The target is a Ner winged helix-turn-helix DNA-binding domain from a protein of the Oceanospirillaceae, and the binder is a 121-residue nanobody.

Target sequence: MSKTISAHSVQDDWSRQRVLFAVRDKGISFAELARRHGYQNPRTLYNVFYAPYPKAQKIIADFLEVNPEEIWPSRYQAGFAA

Starting nanobody: QVQLVESGGGLVQAGGSLRLSCAASGFTFPITSMHWYRQAPGKEREWVAAIIVDDGDIHYADSVKGRFTISRDNAKNTVYLQMNSLKPEDTAVYYCNVLDEVEEYYFEPYWGQGTQVTVSA

Modelled complex:
């Protein structure tokens, strides 16, 4: 239903740079985060920056100790059932 | 030569079905995901579905869940979109999309030319 009830646009999402910096600030590279989660090609995790990818969103959010809705509010609309 | 070629579009009555194909070839780095987008006249391009190569993970936009199925032929680097229970609002040019790695860990979207799907009432 209601994409129109979301107040959030892509502009409200964390930038790619903000996510990469936050992961590095926790002590590992983004590629290393991917490898720790079983991605043989760490490039796969980068797909999260270009399209909805709930598994990757959760991996990153869990590592950063925030909810994924905080990082990608445009992907989690108020009327949206997960 | 890099190519991303969609096919399978056409004219169909509401309630009908179509199967789209997208074949990728010539990419230097392995493709990590394959996506379908669509664009209706006068509207912005919208994401429809994705399949992640590494783990086979699949995601759909809410507007197509339960009606569309994305799948991939691992041997052919080809992705499919089976579209059932089609509605007039599904009318659009459907585009295949992958991420092309233009420098190490730097990606740009690469788009096919699109295939027209028209659903008549």
């Amino acid at each position: 239903m209601s994409k129109t009830i979301s107040a959030h646009s892509v502009q409200d999402d964390w930038s790619r740079q903000r996510v990469l910096f936050a992961v590095r600030d926790k002590g590992i590279s983004f590629a290393e985060l991917a490898r720790r989660h079983g991605y043989q090609n760490p490039r796969t995790l980068y797909n999260v920056f270009y399209a909805p990818y709930p598994k990757a969103q959760k991996i990153i959010a869990d590592f950063l100790e925030v909810n994924p809705e905080e990082i990608w509010p445009s992907r989690y609309q108020a009327g949206f059932a997960a | 030569q890099v190519q991303l070629v969609e096919s399978g579009g056409g004219l169909v009555q509401a309630g009908g079905s179509l199967r789209l194909s997208c074949a990728a070839s010539g990419f230097t780095f392995p493709i990590t995901s394959m996506h379908w987008y669509r664009q209706a006249p006068g509207k912005e391009r919208e994401w429809v579905a994705a399949i992640i190569v590494d783990d086979g993970d699949i995601h759909y936009a809410d507007s197509v869940k339960g009606r569309f199925t994305i799948s991939r032929d691992n041997a052919k680097n080809t992705v499919y979109l089976q579209m059932n229970s089609l509605k007039p609002e599904d009318t659009a040019v459907y585009y295949c999309n992958v991420l092309d790695e233009v420098e190490e860990y730097y990606f740009e979207p690469y788009w096919g030319q699109g295939t027209q799907v028209t659903v008549s009432a």

The site centers on a helical stretch of the target that carries Arg43, Thr44, Tyr46, Asn47 and Tyr50. Around it lie Arg16, the loop residues Tyr39 and Asn41, and the segment from Ala51 to Lys55. Both chains are numbered sequentially, without an antibody numbering scheme.

Every structure and outcome here comes from a computational model and its scoring of the interface, with nothing measured at the bench. Each round edits the template, the best design up to that point, and is judged against it.

## Round 1: Asp54His

Asp54, in the binder's CDR2, lies against the target's Tyr39 and Thr44 and hydrogen bonds to the threonine. With Asp54His the design ranks lower, and the template stays. Histidine only grazes target Asn41 and Thr44, and the nanobody settles in a different position. The ring is probably a poor substitute for a carboxylate as a partner for the Thr44 hydroxyl.

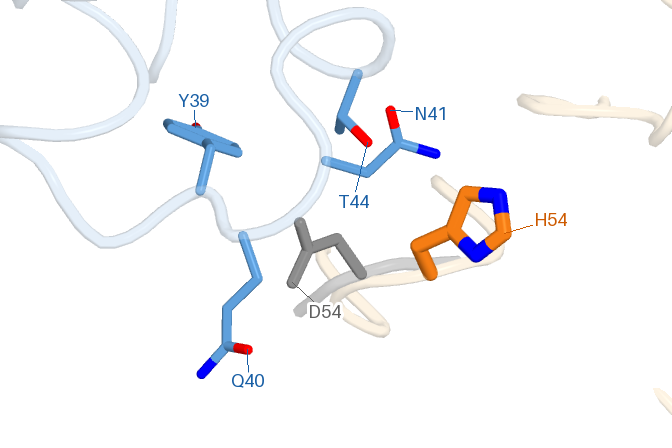
Asp54His near target Tyr39, Asn41 and Thr44, with the old side chain in gray, the new one in orange and target residues in blue. Here and below, any dashes link polar atoms that lie close in one sampled model; only those that persist from model to model count as bonds in the text.

## Round 2: Glu101Asp

Glu101Asp shortens a CDR3 side chain that rests on target Arg43 and forms a salt bridge with it. The variant is far inferior by the score and is dropped. The model cannot place it with confidence. Since the charge is unchanged, the likely problem is reach: aspartate is one methylene shorter.

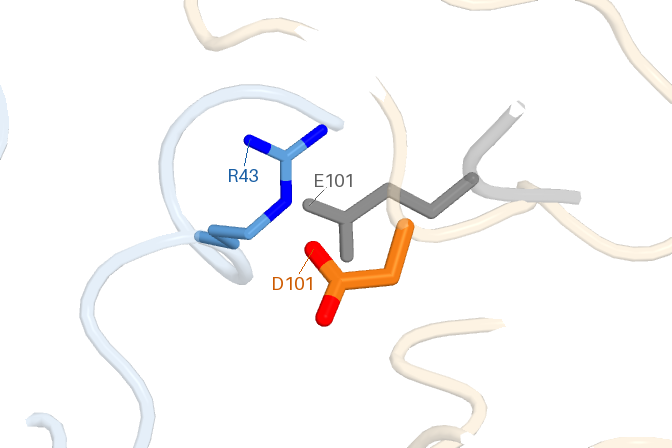
Glu101Asp beside target Arg43.

## Round 3: Asp54Glu

Asp54Glu lengthens the acid that touches the target's Tyr39 and Thr44. This design ranks higher and becomes the template. Glutamate keeps the Tyr39 contact and the hydrogen bond to Thr44, and adds another to the backbone of target Gln40. The extra length apparently lets it reach the loop while preserving the bond that histidine loses.

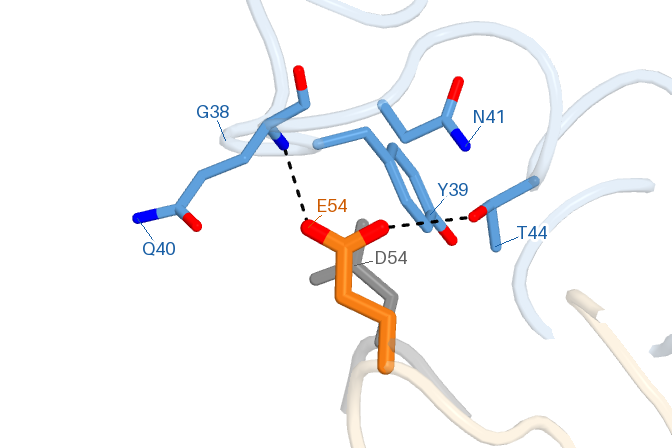
Asp54Glu with target Tyr39, Gln40 and Thr44.

## Round 4: Tyr105Glu

In CDR3, Tyr105 leans on the target's Arg43 and Tyr46 and makes a backbone hydrogen bond to Arg16. Tyr105Glu is less likely to bind, by the model, and is set aside. Glutamate retains the Arg16 bond and both touches and hydrogen bonds to Tyr46, but leaves Arg43. The binder's Tyr106 also parts from Arg16. A new polar bond seems not to repay the loss of the ring's broad surface.

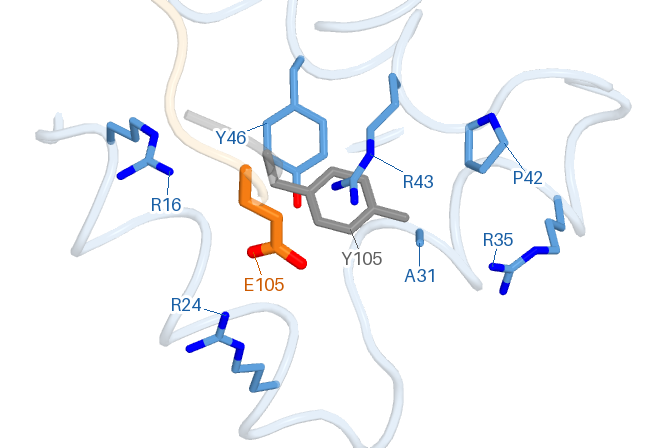
Tyr105Glu among target Arg16, Arg43 and Tyr46.

## Round 5: Tyr105Val

Tyr105Val puts a small, branched hydrophobic residue where the ring meets target Arg43 and Tyr46. It ranks far worse, so tyrosine remains. No reliable binding arrangement emerges. Valine is presumably too short to span the two target side chains.

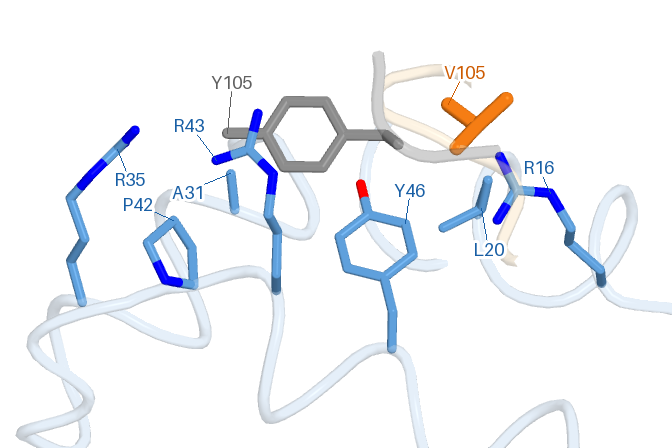
Tyr105Val laid onto the template's pose, with target Arg16, Arg43 and Tyr46.

## Round 6: Tyr105Asp

Tyr105Asp brings a short acid to the same spot by the target's Arg16, Arg43 and Tyr46. The design falls far below the template in rank and is discarded. Aspartate merely brushes Tyr46, and the Arg16 bond and Arg43 contact are gone. Its larger loss than glutamate's suggests that length matters here, even between residues of equal charge.

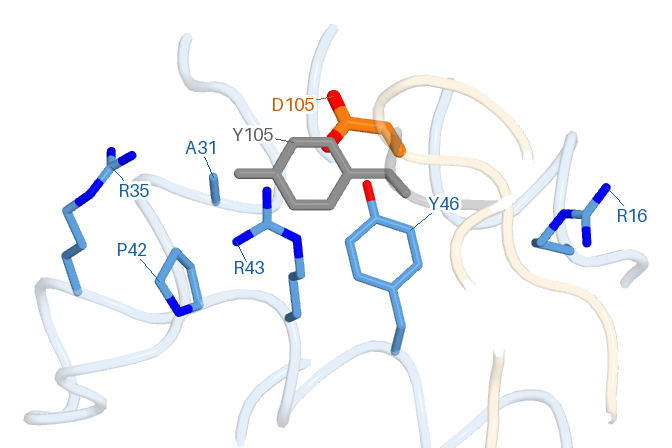
Tyr105Asp near target Arg16, Arg43 and Tyr46.

## Round 7: Tyr105Trp

Tyr105Trp enlarges the aromatic group lying against target Arg43 and Tyr46. By the score it is inferior, and the template is unchanged. Tryptophan keeps both contacts and extends to target Ala31 and Pro42, but the backbone bond to Arg16 disappears, as does binder Tyr106's contact with that arginine. The bulkier ring may gain surface at the price of displacing the loop.

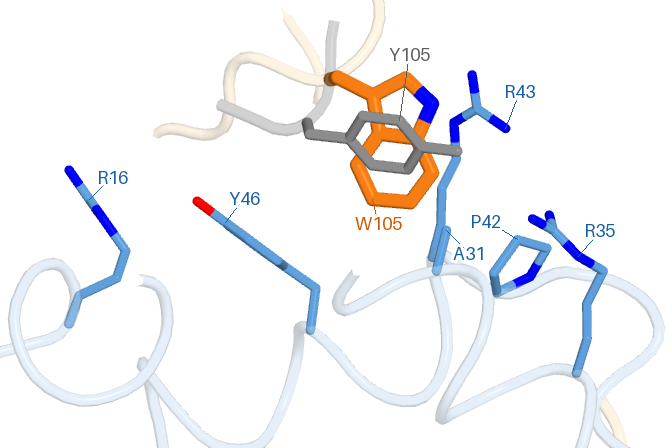
Tyr105Trp with target Arg16, Ala31, Pro42, Arg43 and Tyr46.

## Round 8: Asp100Gln

Asp100Gln removes a charge from a CDR3 position that has no persistent contact with the target. The model finds the variant more likely to bind, and it takes over as template.

Gln100 also stays clear of the target, but other contacts change. The binder's Trp47, Glu54 and Phe107 gain contacts with target Pro54, Asn41 and Asn47, respectively. Binder Thr32 leaves target Arg43 and Thr44, and binder Tyr37 loses a hydrogen bond to the backbone of target Tyr50. The benefit is probably indirect, perhaps through loop shape, and the contacts do not settle its cause.

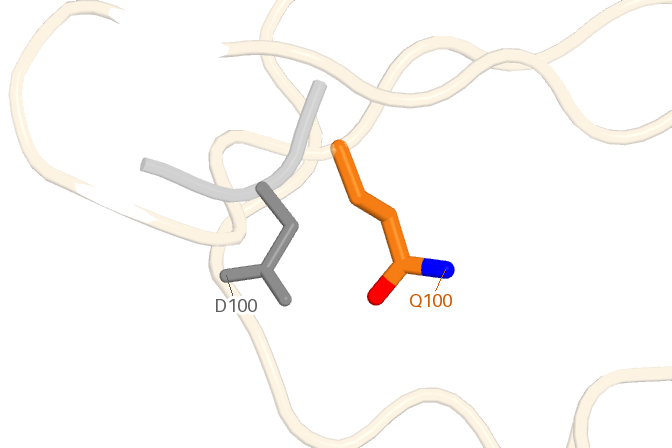
Asp100Gln, with no target residue close enough to be drawn.

## Round 9: Phe29Gly/Glu108Arg

Phe29Gly/Glu108Arg removes a ring from CDR1 and reverses a charge in CDR3, at positions that do not regularly touch the target. The pair is superior by the score, and both edits enter the template.

Neither new residue engages the target. However, binder Pro30 now rests against target Arg43, Glu54 forms a salt bridge with that arginine, and Tyr105 reaches target Pro42. Contacts from binder Ile52 to Asn47 and from Glu54 to Asn41 lapse. The loops may close better around Arg43, though neither edit can be credited alone.

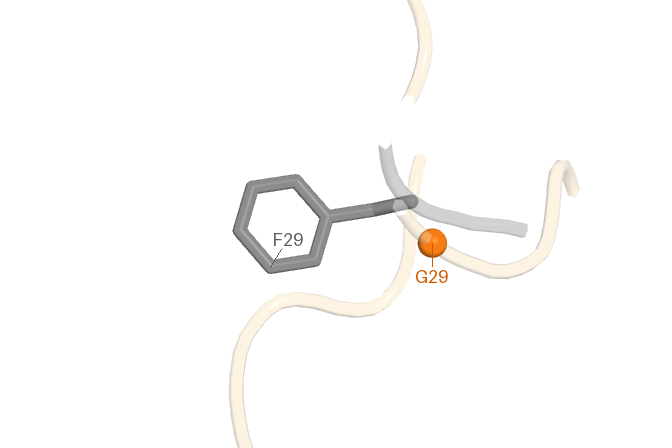
Phe29Gly, with no target residue near enough to appear.

## Round 10: His35Leu

The binder's His35, at the end of CDR1, sits against target Ala51. His35Leu ranks worse and is not kept. Leucine hardly meets the alanine, and the three contacts gained in round 9 vanish. The flat histidine ring may help seat the nanobody in a way that branched leucine cannot.

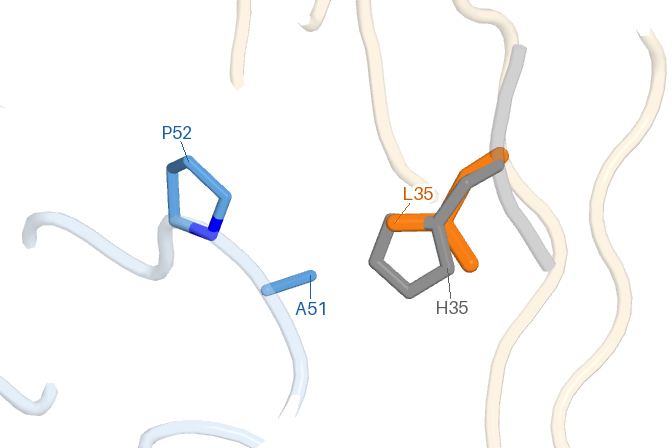
His35Leu beside target Ala51 and Pro52.

## Round 11: Ile52Leu/Asp57Leu

In CDR2, Ile52 contacts target Tyr53, while Asp57 forms a salt bridge with target Lys55. Ile52Leu/Asp57Leu is much less likely to bind, by the model, and neither edit is retained. The predicted complex is too uncertain to yield contacts. Leucine cannot form the salt bridge, and altered branching at position 52 could spoil the fit, but the two effects cannot be separated.

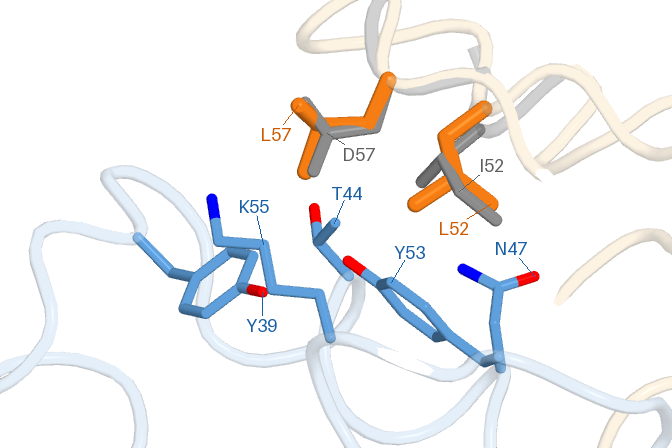
Ile52Leu/Asp57Leu laid onto the template's pose, with target Tyr53 and Lys55.

## Round 12: Ile52Ser

Ile52Ser changes only the residue against target Tyr53, making it small and polar. It ranks far lower, and isoleucine stays. Again the model finds no dependable placement. Position 52 evidently matters in its own right, probably because it covers the tyrosine with a well-fitted hydrophobic surface.

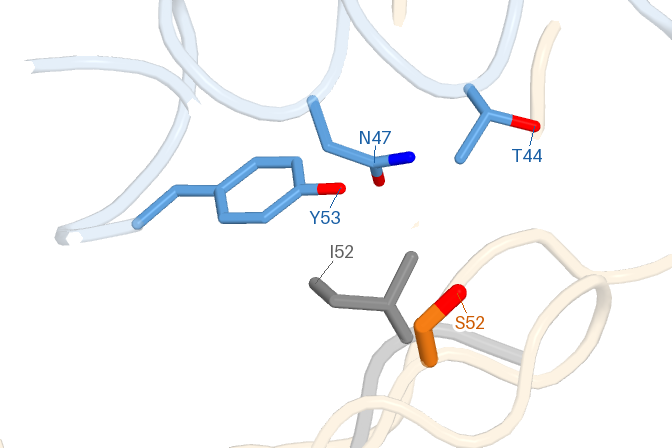
Ile52Ser laid onto the template's pose, near target Thr44, Asn47 and Tyr53.

## Round 13: Asp55Pro/Phe107Gln

Binder Asp55 now only skims the target's Tyr39, Thr44, Tyr53 and Lys55. Phe107, in CDR3, nestles among target Arg43, Tyr46, Asn47 and Tyr50, with a backbone hydrogen bond to Tyr50. Asp55Pro/Phe107Gln proves far inferior by the score and is rejected.

Gln107 keeps only the Tyr50 interactions, and Pro55 touches Tyr39 and Thr44 lightly. Binder Glu54 loses its salt bridge to target Arg43. Removing the ring is a plausible cause, although proline may also distort CDR2.

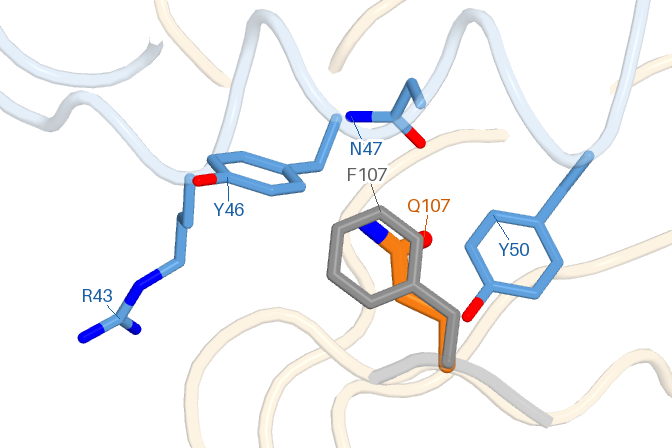
Phe107Gln with target Arg43, Tyr46, Asn47 and Tyr50.

## Round 14: Phe107Asp

Phe107Asp places a carboxylate where the ring meets target Arg43, Tyr46, Asn47 and Tyr50. The design ranks much worse, leaving the template as it is. The model gives no trustworthy complex. Despite the nearby arginine, a small charged group probably suits this largely aromatic surface poorly.

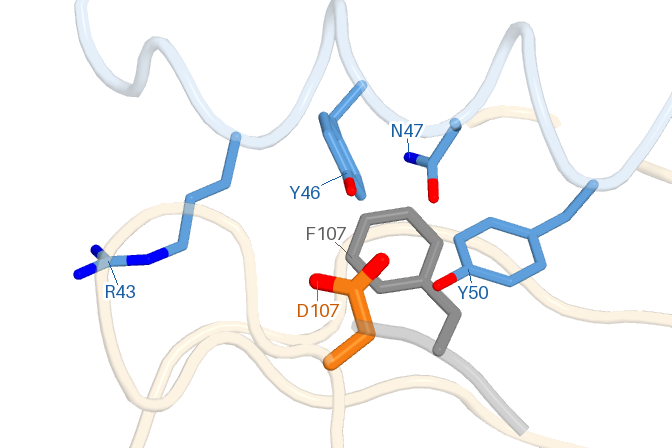
Phe107Asp among target Arg43, Tyr46, Asn47 and Tyr50.

## Round 15: Asp55Thr/Phe107His

Asp55Thr/Phe107His replaces the lightly engaged CDR2 acid and puts a smaller, polar ring in the position between target Arg43 and Tyr50. By the model, this pair is far less likely to bind, and it is not carried forward. Thr55 makes no lasting contact, and His107 touches only Tyr50, without the backbone bond. Aromatic character alone may be insufficient at 107, though the threonine could share the blame.

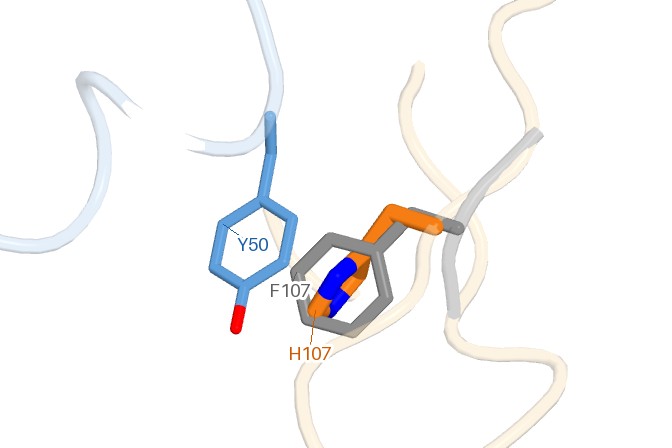
Phe107His beside target Tyr50, with the old binder laid onto the new pose.

## Round 16: Phe107Val

Phe107Val keeps the position hydrophobic while shrinking the group that contacts target Arg43, Tyr46, Asn47 and Tyr50. Its rank is far lower, and phenylalanine is retained. Valine holds the contact and backbone bond with Tyr50 but misses the other three residues. Binder Glu54 trades its Arg43 salt bridge for bonds to the target's loop backbone. Taken together, the variants suggest that position 107 needs both size and hydrophobicity.

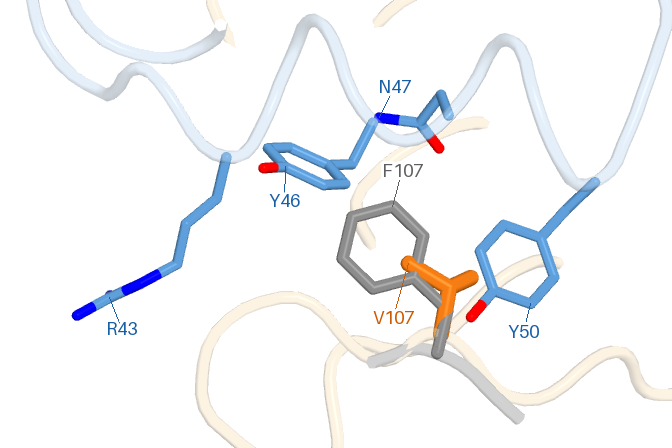
Phe107Val with target Arg43, Tyr46, Asn47 and Tyr50.

## Round 17: Leu99Phe/Tyr105His

Leu99, in CDR3, lies against target Tyr50. Tyr105 now covers target Pro42, Arg43 and Tyr46 and still bonds to Arg16. Leu99Phe/Tyr105His is inferior by the score, so the template stands. Phe99 maintains the Tyr50 contact. His105 loses Pro42 but keeps the rest and adds a backbone hydrogen bond to Tyr50. So much survives that the contacts do not clearly explain the decline, and either edit could be responsible.

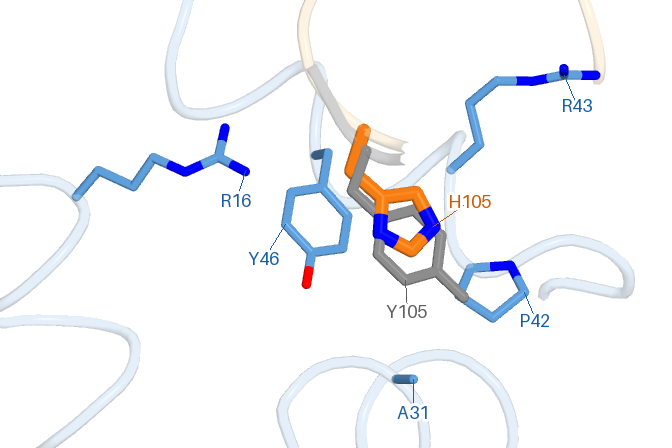
Tyr105His with target Arg16, Pro42, Arg43 and Tyr46.

## Round 18: Leu99Pro

Leu99Pro constrains the CDR3 backbone at the residue touching target Tyr50. The variant ranks worse and is not adopted. Proline still meets Tyr50, but the nanobody moves on the target. Binder Asp55 gains a salt bridge to target Lys55, while the contacts around Arg43 and Pro42 acquired in round 9 are lost. The rigid residue probably changes how the loop presents itself.

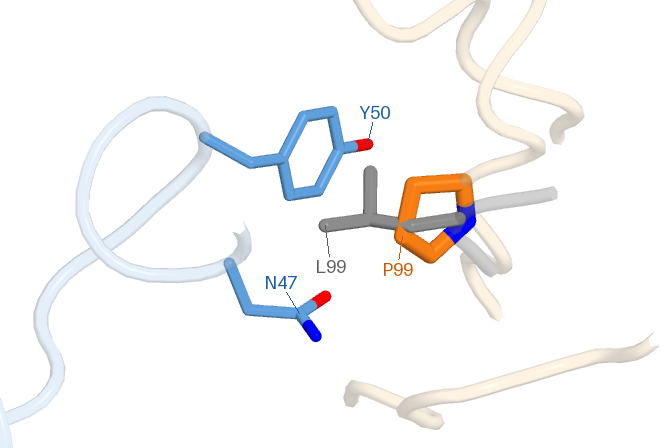
Leu99Pro near target Asn47 and Tyr50.

## The final design

The best design is the one from round 9, carrying Phe29Gly/Asp54Glu/Asp100Gln/Glu108Arg. It ranks far higher than the starting nanobody, and its interface is predicted with confidence.

Final sequence: QVQLVESGGGLVQAGGSLRLSCAASGFTGPITSMHWYRQAPGKEREWVAAIIVEDGDIHYADSVKGRFTISRDNAKNTVYLQMNSLKPEDTAVYYCNVLQEVEEYYFRPYWGQGTQVTVSA

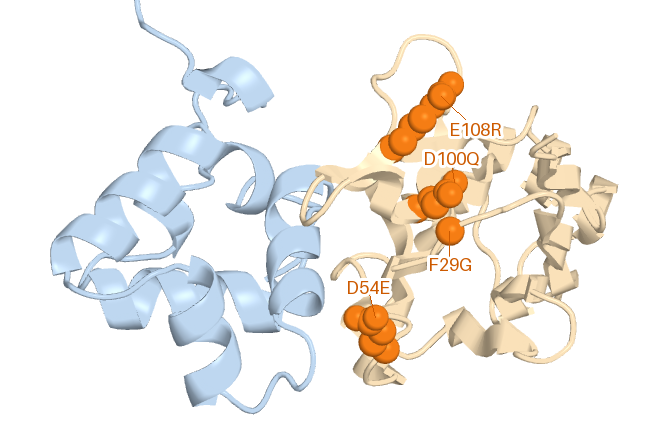
The final complex, with the target in pale blue, the binder in pale orange and side chains that differ from the start as orange spheres.

## What this target wants

The predictions favor a binder that surrounds target Arg43. Glutamates at binder positions 54 and 101 form salt bridges with it, and Glu54 also hydrogen bonds to Thr44. At both positions the longer acid ranks above aspartate.

Two CDR3 rings cover the neighboring helix surface. Phe107 spans target Arg43, Tyr46, Asn47 and Tyr50, and Tyr105 covers Pro42, Arg43 and Tyr46 while its backbone bonds to Arg16. Short replacements are heavily penalized at both, and even tryptophan ranks below tyrosine at 105.

Around this core, the model favors hydrophobic Ile52 against target Tyr53, Leu99 against Tyr50 and His35 against Ala51. Binder Asp57 pairs with target Lys55, and binder Thr32 and Ser33 hydrogen bond to Asn47, though these residues are never changed alone.

By these predictions, a designer should avoid shortening the acids, shrinking the rings or Ile52, and placing proline at 99. Loop positions that do not touch the target deserve attention, since three of the four retained edits lie there.